Minibinder design against 2-aminomuconate deaminase

The target is 2-aminomuconate deaminase from Burkholderiaceae.

Target sequence: MDTSDALPAGGHYNKWRVVGDLMFFAGQVPRDDDRKILGETLEEQTVATIRNVQKVLQSAGCDLKDLVQIRAYLADPSDFSRFNSVYAEVMGEIRPPRTMISCQLNGVLVEIDGVAAKPSV

Starting binder sequence: SRTLTEEQFDRLEALFERHAPGQVERLARIRRRMRAAGSPELISGLYALAVFVAANALADDPEASRALRRLLEEN

Predicted structure:
């Protein structure tokens, strides 16, 4: 079992786990180490969330370019267009398959989980 | 709130031209979007985007990373 130096887990779960070549990471939210929300707007929280995704990936020797799937959860479906605009700029040429839904979140506007493929030696 | 002045953007673009020339147009696109933004909230989000892009583009050069940090501390 691996404990990451990224954002501390908020409950009884690992922040990430490897099975074979695949690294699975728990949902990332726009919060700091003290669980305080990072950013007020959807755009700020999207950037903060993707930064937290990058941190958890890096703790396992991966990075955003290694993503093979993500799921994005938005508190408000009216935010989908704004989310897509900022997400595209943050990710640039990195385009993992993505599922996006709206659902009630705990005090945040966006959450992201996913899977990465560990890079070859 | 958070933004970058035109002078700060000029300095940031100079850092990109020296250390990350392949990403200069990406930064320029963010700059144009900040100039066109119609609300302080959108500008604040685009600022966060610019910081993220710059931190990643300059990460491999400690001198460039320090220059970025100093620039951001002016806000």
């Amino acid at each position: 079992m691996d404990t990451s130096d990224a954002l501390p887990a908020g409950g009884h779960y690992n922040k990430w786990r490897v099975v074979g070549d695949l690294m699975f990471f728990a949902g990332q939210v726009p919060r700091d180490d003290d669980r305080k929300i990072l950013g007020e707007t959807l755009e700020e929280q999207t950037v903060a969330t993707i930064r937290n995704v990058q941190k958890v990936l890096q703790s396992a020797g991966c990075d955003l370019k290694d993503l093979v799937q993500i799921r994005a959860y938005l508190a408000d479906p009216s935010d989908f267009s704004r989310f897509n605009s900022v997400y595209a700029e943050v990710m640039g040429e990195i385009r993992p398959p993505r599922t996006m839904i709206s659902c009630q979140l705990n005090g945040v506007l966006v959450e992201i989980d996913g899977v990465a493929a560990k890079p070859s030696v | 709130s958070r933004t970058l002045t035109e002078e700060q953007f000029d300095r940031l673009e100079a850092l990109f031209e020296r250390h990350a020339p392949g990403q200069v147009e990406r930064l320029a696109r963010i700059r144009r979007r900040m100039r066109a933004a119609g609300s302080p909230e959108l500008i604040s989000g685009l600022y966060a985007l610019a910081v993220f892009v710059a931190a990643n583009a300059l990460a491999d050069d400690p001198e460039a990373s320090r220059a970025l940090r100093r620039l951001l501390e002016e806000n």

All structures and binding effects described here are computed predictions, and none is a laboratory measurement.

The first step is A48E, and the binder carrying it is predicted to roughly match the starting design in binding the target. Position 48, on the binder's third helix, rests against target V47 as either alanine or glutamate. The longer, charged side chain seems to be tolerated without adding a contact. The starting design remains the template, meaning the best design so far, on which each step is made.

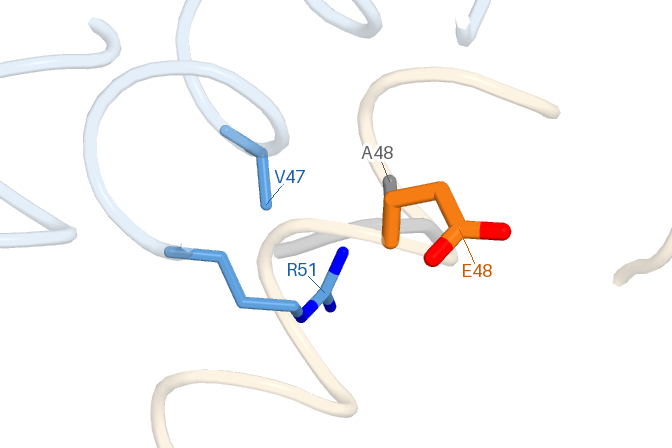
A48E beside target V47 and R51, with the old side chain in gray, the new one in orange and target residues in blue. Here and below, any dashes link polar atoms that lie close in one sampled model; the description keeps to bonds found in a majority of the models.

As a result of the next mutation, R26Y, predicted affinity decreases. Binder R26, on the second helix, hydrogen bonds to the backbone of target E89 and V90. Arginine is long and rich in hydrogen bond donors, a reach that a stiff tyrosine ring may not reproduce. The variant cannot be placed reliably on the target, so its contacts are unknown, and it is dropped.

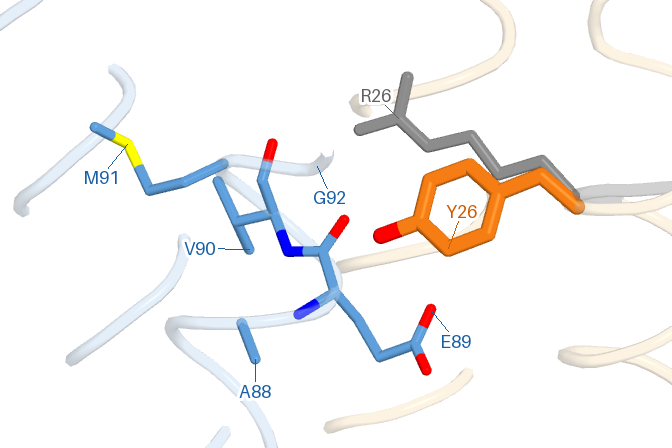
R26Y laid onto the template's pose, near target E89, V90 and G92.

By the model's reckoning, R26L at the same position gives a weaker binder than the template. Again the binding position is uncertain. A leucine side chain cannot donate hydrogen bonds at all, so both results point to the value of arginine's bonds to the target backbone. R26 stays.

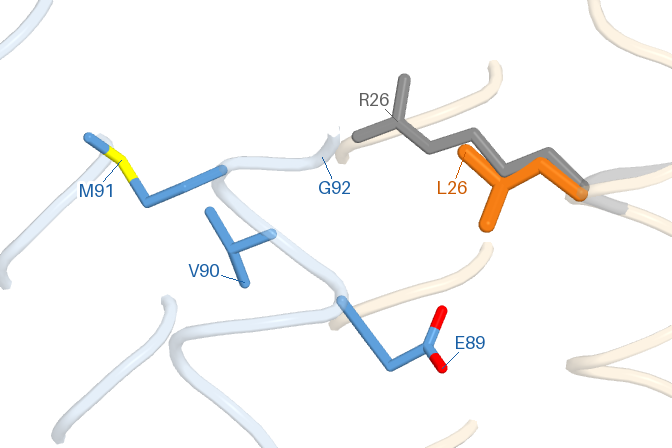
R26L laid onto the template's pose, near target E89 through G92.

When E41W/S44L is modeled, the complex is destabilized. In the template's third helix, E41 lies against target T41 and S44 hydrogen bonds to target E44. Large hydrophobic side chains may suit this polar patch poorly, but the model offers no dependable arrangement to inspect, and the effects of the two mutations cannot be separated. Neither is kept.

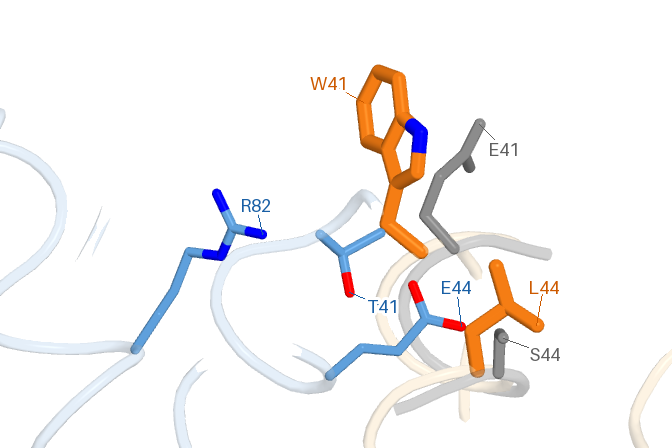
E41W/S44L laid onto the template's pose, with target T41, E44 and R82.

For R26L/N56Y, the predicted binding is worse than the template's. The pair replaces both the backbone-binding arginine and N56, a third-helix residue that hydrogen bonds to target Q54, and how the variant sits is unclear. Since R26L is already unfavorable alone, this step says little about tyrosine at 56. The template is unchanged.

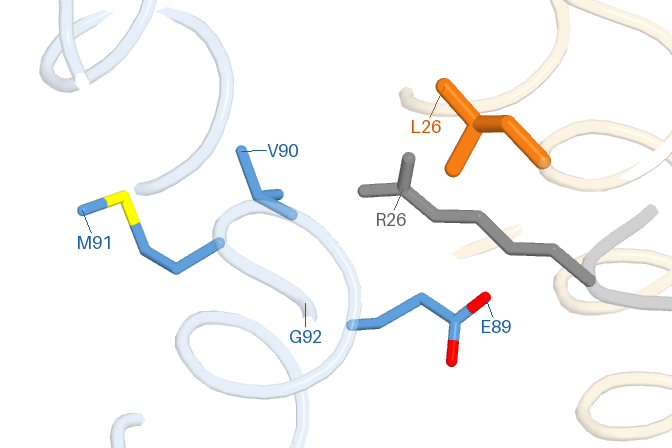
The R26L mutation of this pair, with target E89 through G92.

The binder carrying R33I is predicted to underperform the template. R33, on the second helix, lies along target E89 and forms a salt bridge with it, as does binder R29. Isoleucine is shorter and uncharged, so losing that pairing is a likely cause, although the variant's placement is too uncertain to confirm it. R33 is retained.

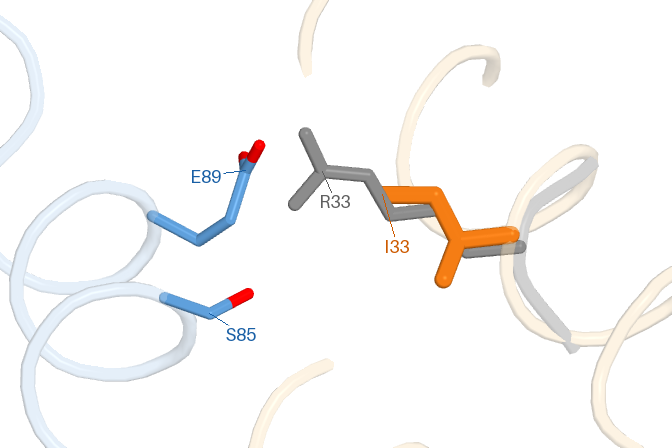
R33I laid onto the template's pose, near target S85 and E89.

With L42A, predicted affinity increases. L42, on the third helix, leans on target E43, whereas the alanine makes no lasting contact with the target. The contacts do not explain the gain, though a bulky hydrophobic group may simply be a poor neighbor for a carboxylate. The L42A variant becomes the template.

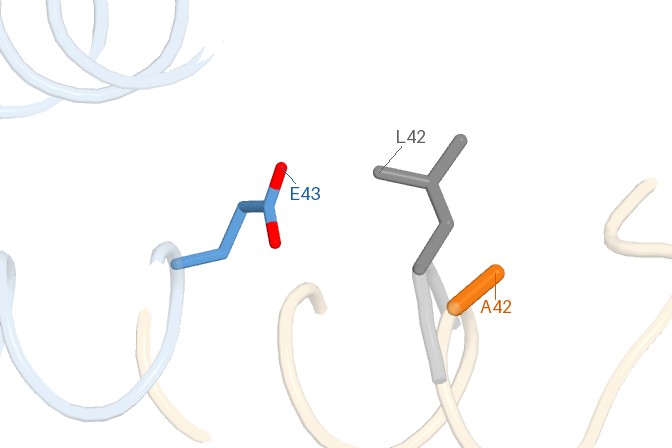
L42A beside target E43.

The model rates the S44D/A55E variant a stronger binder than the template. Both positions are on the third helix. A55 has no steady partner, while E55 reaches target R51 and forms a salt bridge. S44 only grazes target E44 in this template, and D44 sits against it, putting two negative charges close together. The new bridge plausibly outweighs that repulsion, but neither mutation is tested alone. Both are carried forward.

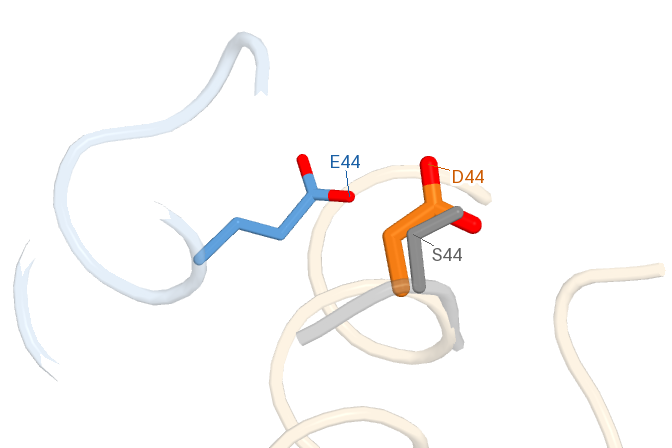
The S44D mutation of this pair, beside target E44.

When D44R is modeled, the complex is stabilized. The arginine keeps the packing against target E44, removes the like-charge pairing, and forms salt bridges with target E40 and E44. A long, positive side chain appears to be a good complement to this acidic patch. The step also shows that a mutation inherited from a favorable pair can still be improved. R44 joins the template.

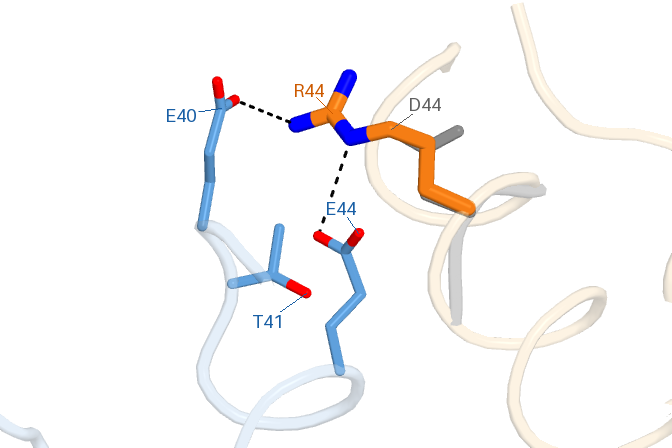
D44R with target E40, T41 and E44.

For F52Y/E55R, the prediction is far worse binding than the template's. Binder F52, on the third helix, packs against target V47, R51 and V90; tyrosine keeps those contacts and adds a hydrogen bond to target Q54. Binder R33 also gains packing against target E89. At 55, however, the salt bridge gives way to an arginine pressed against target R51. That repulsion is the likeliest cause, though the tyrosine's share is unknown. The pair is discarded.

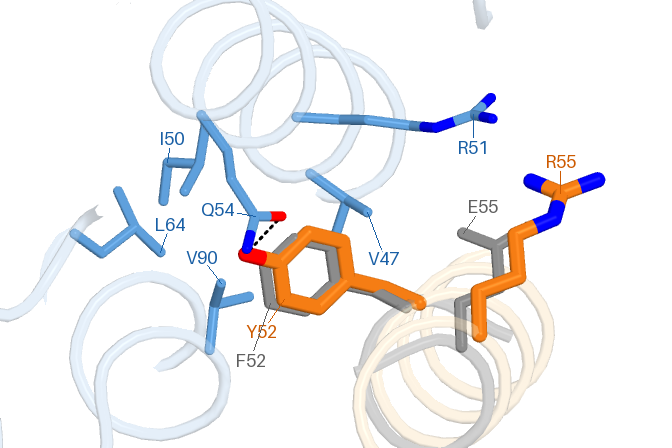
F52Y/E55R with target V47, I50, R51, Q54, L64 and V90.

The binder carrying L49I is predicted to outperform the template. L49, on the third helix, touches target E89 and V90, and isoleucine keeps both while also reaching target V86. The two side chains have the same size and similar hydrophobicity, so the gain probably comes from shape, with isoleucine's branch nearer the backbone fitting these valines better. I49 is carried forward.

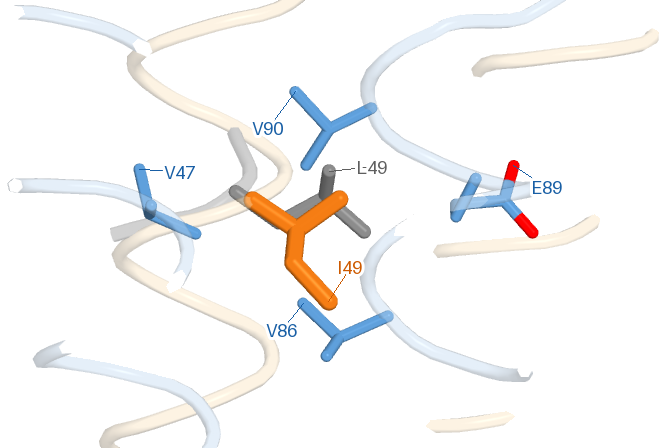
L49I with target V47, V86, E89 and V90.

As a result of G45R, predicted affinity falls sharply. G45, on the third helix, just brushes target E43 and E44. The arginine packs against target T41 and E43 and forms a salt bridge with E43, but it also comes close to the positive charge of target R82. That repulsion, or crowding where glycine lets the helix approach closely, may cost more than the bridge returns. G45 stays.

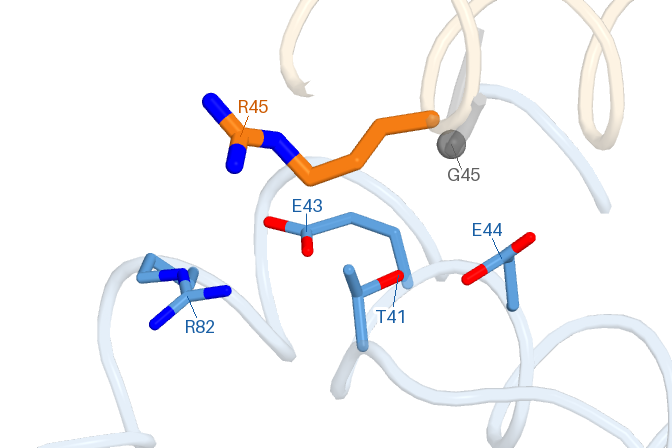
G45R with target T41, E43, E44 and R82.

By the model's reckoning, M34F/A48E gives a stronger binder than the template. Position 34, on the second helix, has no consistent target contact before or after. A48 now touches target E44 and V47, while E48 touches only V47, and binder F52 gains contact with target Q54. These shifts do not clearly explain the gain. A48E alone is about neutral in the first step, but on a different template, so neither mutation can take the credit. Both are kept.

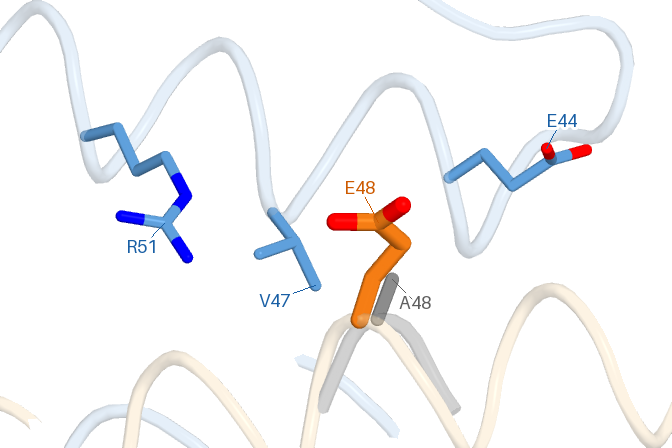
The A48E mutation of this pair, with target E44, V47 and R51.

When E48L is modeled, the complex is destabilized. Leucine touches target E44 as well as V47, but binder F52 loses its own contact with V47. Alanine and glutamate are both accommodated here, so the trouble may be leucine's branched bulk displacing the neighboring ring from that valine. The template keeps E48.

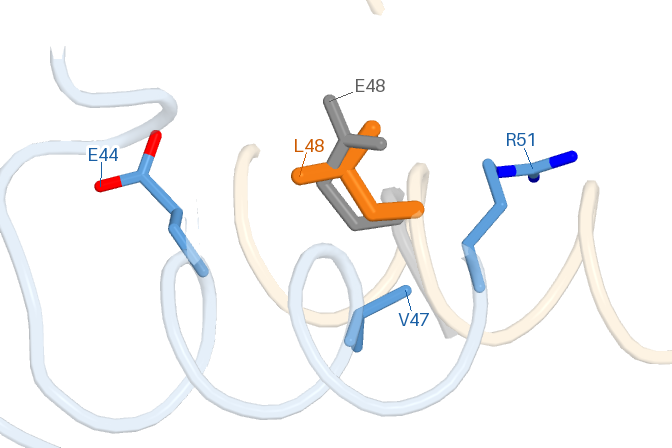
E48L with target E44, V47 and R51.

For R26D, the modeled binding is worse than the template's. The hydrogen bonds to the backbone of target E89 and V90 disappear, and the short aspartate hardly reaches E89. Its carboxylate cannot donate to backbone carbonyls, and it brings negative charge toward a glutamate. Aromatic, aliphatic and acidic replacements all fall short at 26, consistent with a need for a long donor. R26 is retained.

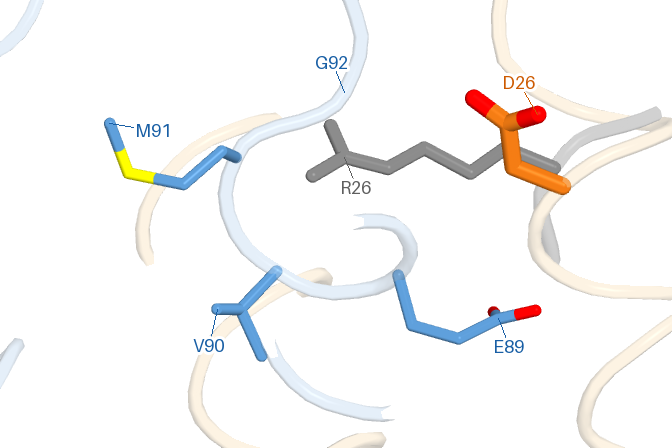
R26D with target E89 through G92.

The binder carrying V53E/E55F is predicted to fall far short of the template. V53, on the third helix, makes only glancing contact with target E89, and a glutamate there could repel it. Phenylalanine at 55 cannot keep the salt bridge to target R51. Either change could be responsible, and the model settles on no trustworthy arrangement that would distinguish them. Neither is adopted.

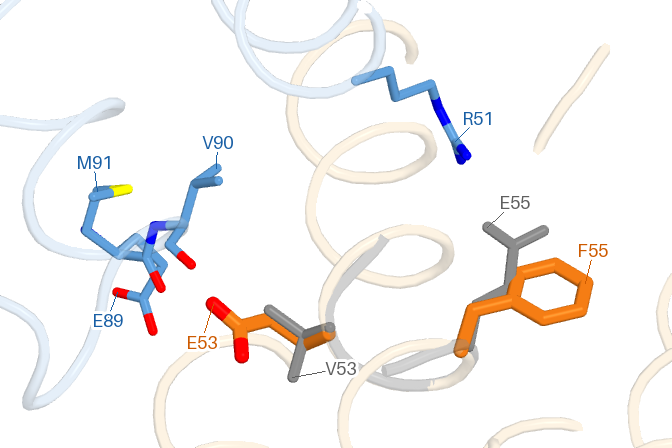
V53E/E55F laid onto the template's pose, with target R51, E89, V90 and M91.

With F52V, predicted affinity decreases. In this template the F52 ring packs against target V47, I50, R51, Q54, L64 and V90. Valine holds on to V47, R51 and V90 but no longer reaches I50, Q54 or L64. Hydrophobic character alone therefore seems insufficient, and the site appears to need a side chain large enough to fill it. F52 stays.

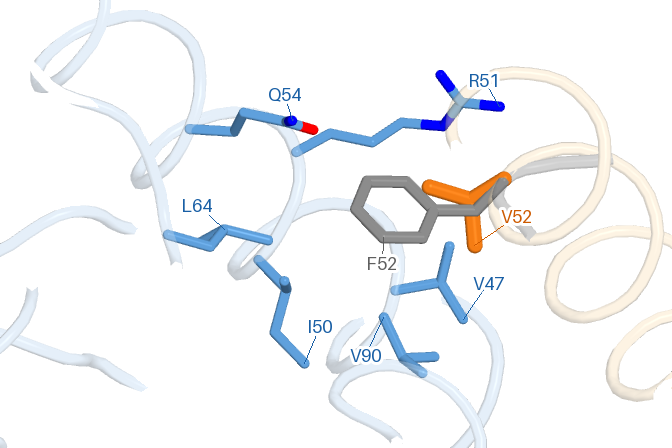
F52V with target V47, I50, R51, Q54, L64 and V90.

The best design overall is the template established at the M34F/A48E step. It differs from the start by M34F/L42A/S44R/A48E/L49I/A55E and is predicted to bind far better, with a confidently modeled interface.

Final binder sequence: SRTLTEEQFDRLEALFERHAPGQVERLARIRRRFRAAGSPEAIRGLYEIAVFVAENALADDPEASRALRRLLEEN

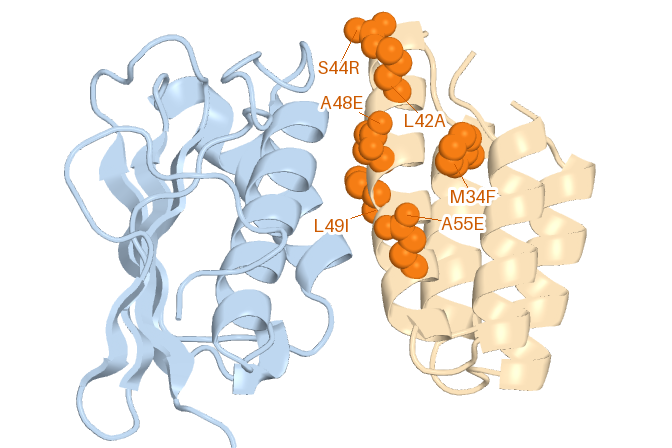
The whole final complex, with the target in pale blue, the binder in pale orange and the side chains that differ from the start as orange spheres.

On this target, the predictions favor a hydrophobic center surrounded by matched charges. The center calls for a large ring at binder position 52, reaching target V47, I50, L64 and V90, and for isoleucine at 49, against target V86 and V90. On the second helix, arginine is favored at 26 for the backbone of target E89 and V90, and at 33 for the E89 side chain. R29 and I30 also contact E89, but are never varied.

Along the third helix, the predictions favor arginine at 44, facing target E40 and E44. They also support glutamate at 55, facing target R51, although that evidence comes entirely from paired mutations. Binder E41 against target T41 and N56 against target Q54 complete the polar edge, with neither tested alone. Small residues are preferred at 42 and 45, and glutamate does better than leucine at 48.

The changes to avoid, by these predictions, are replacing R26 or R33, shrinking F52, adding bulk that disturbs its packing, and bringing positive charge close to target R51 or R82. A new salt bridge or hydrogen bond does not guarantee a predicted gain, so each one needs to be weighed against the neighboring charges and the space available.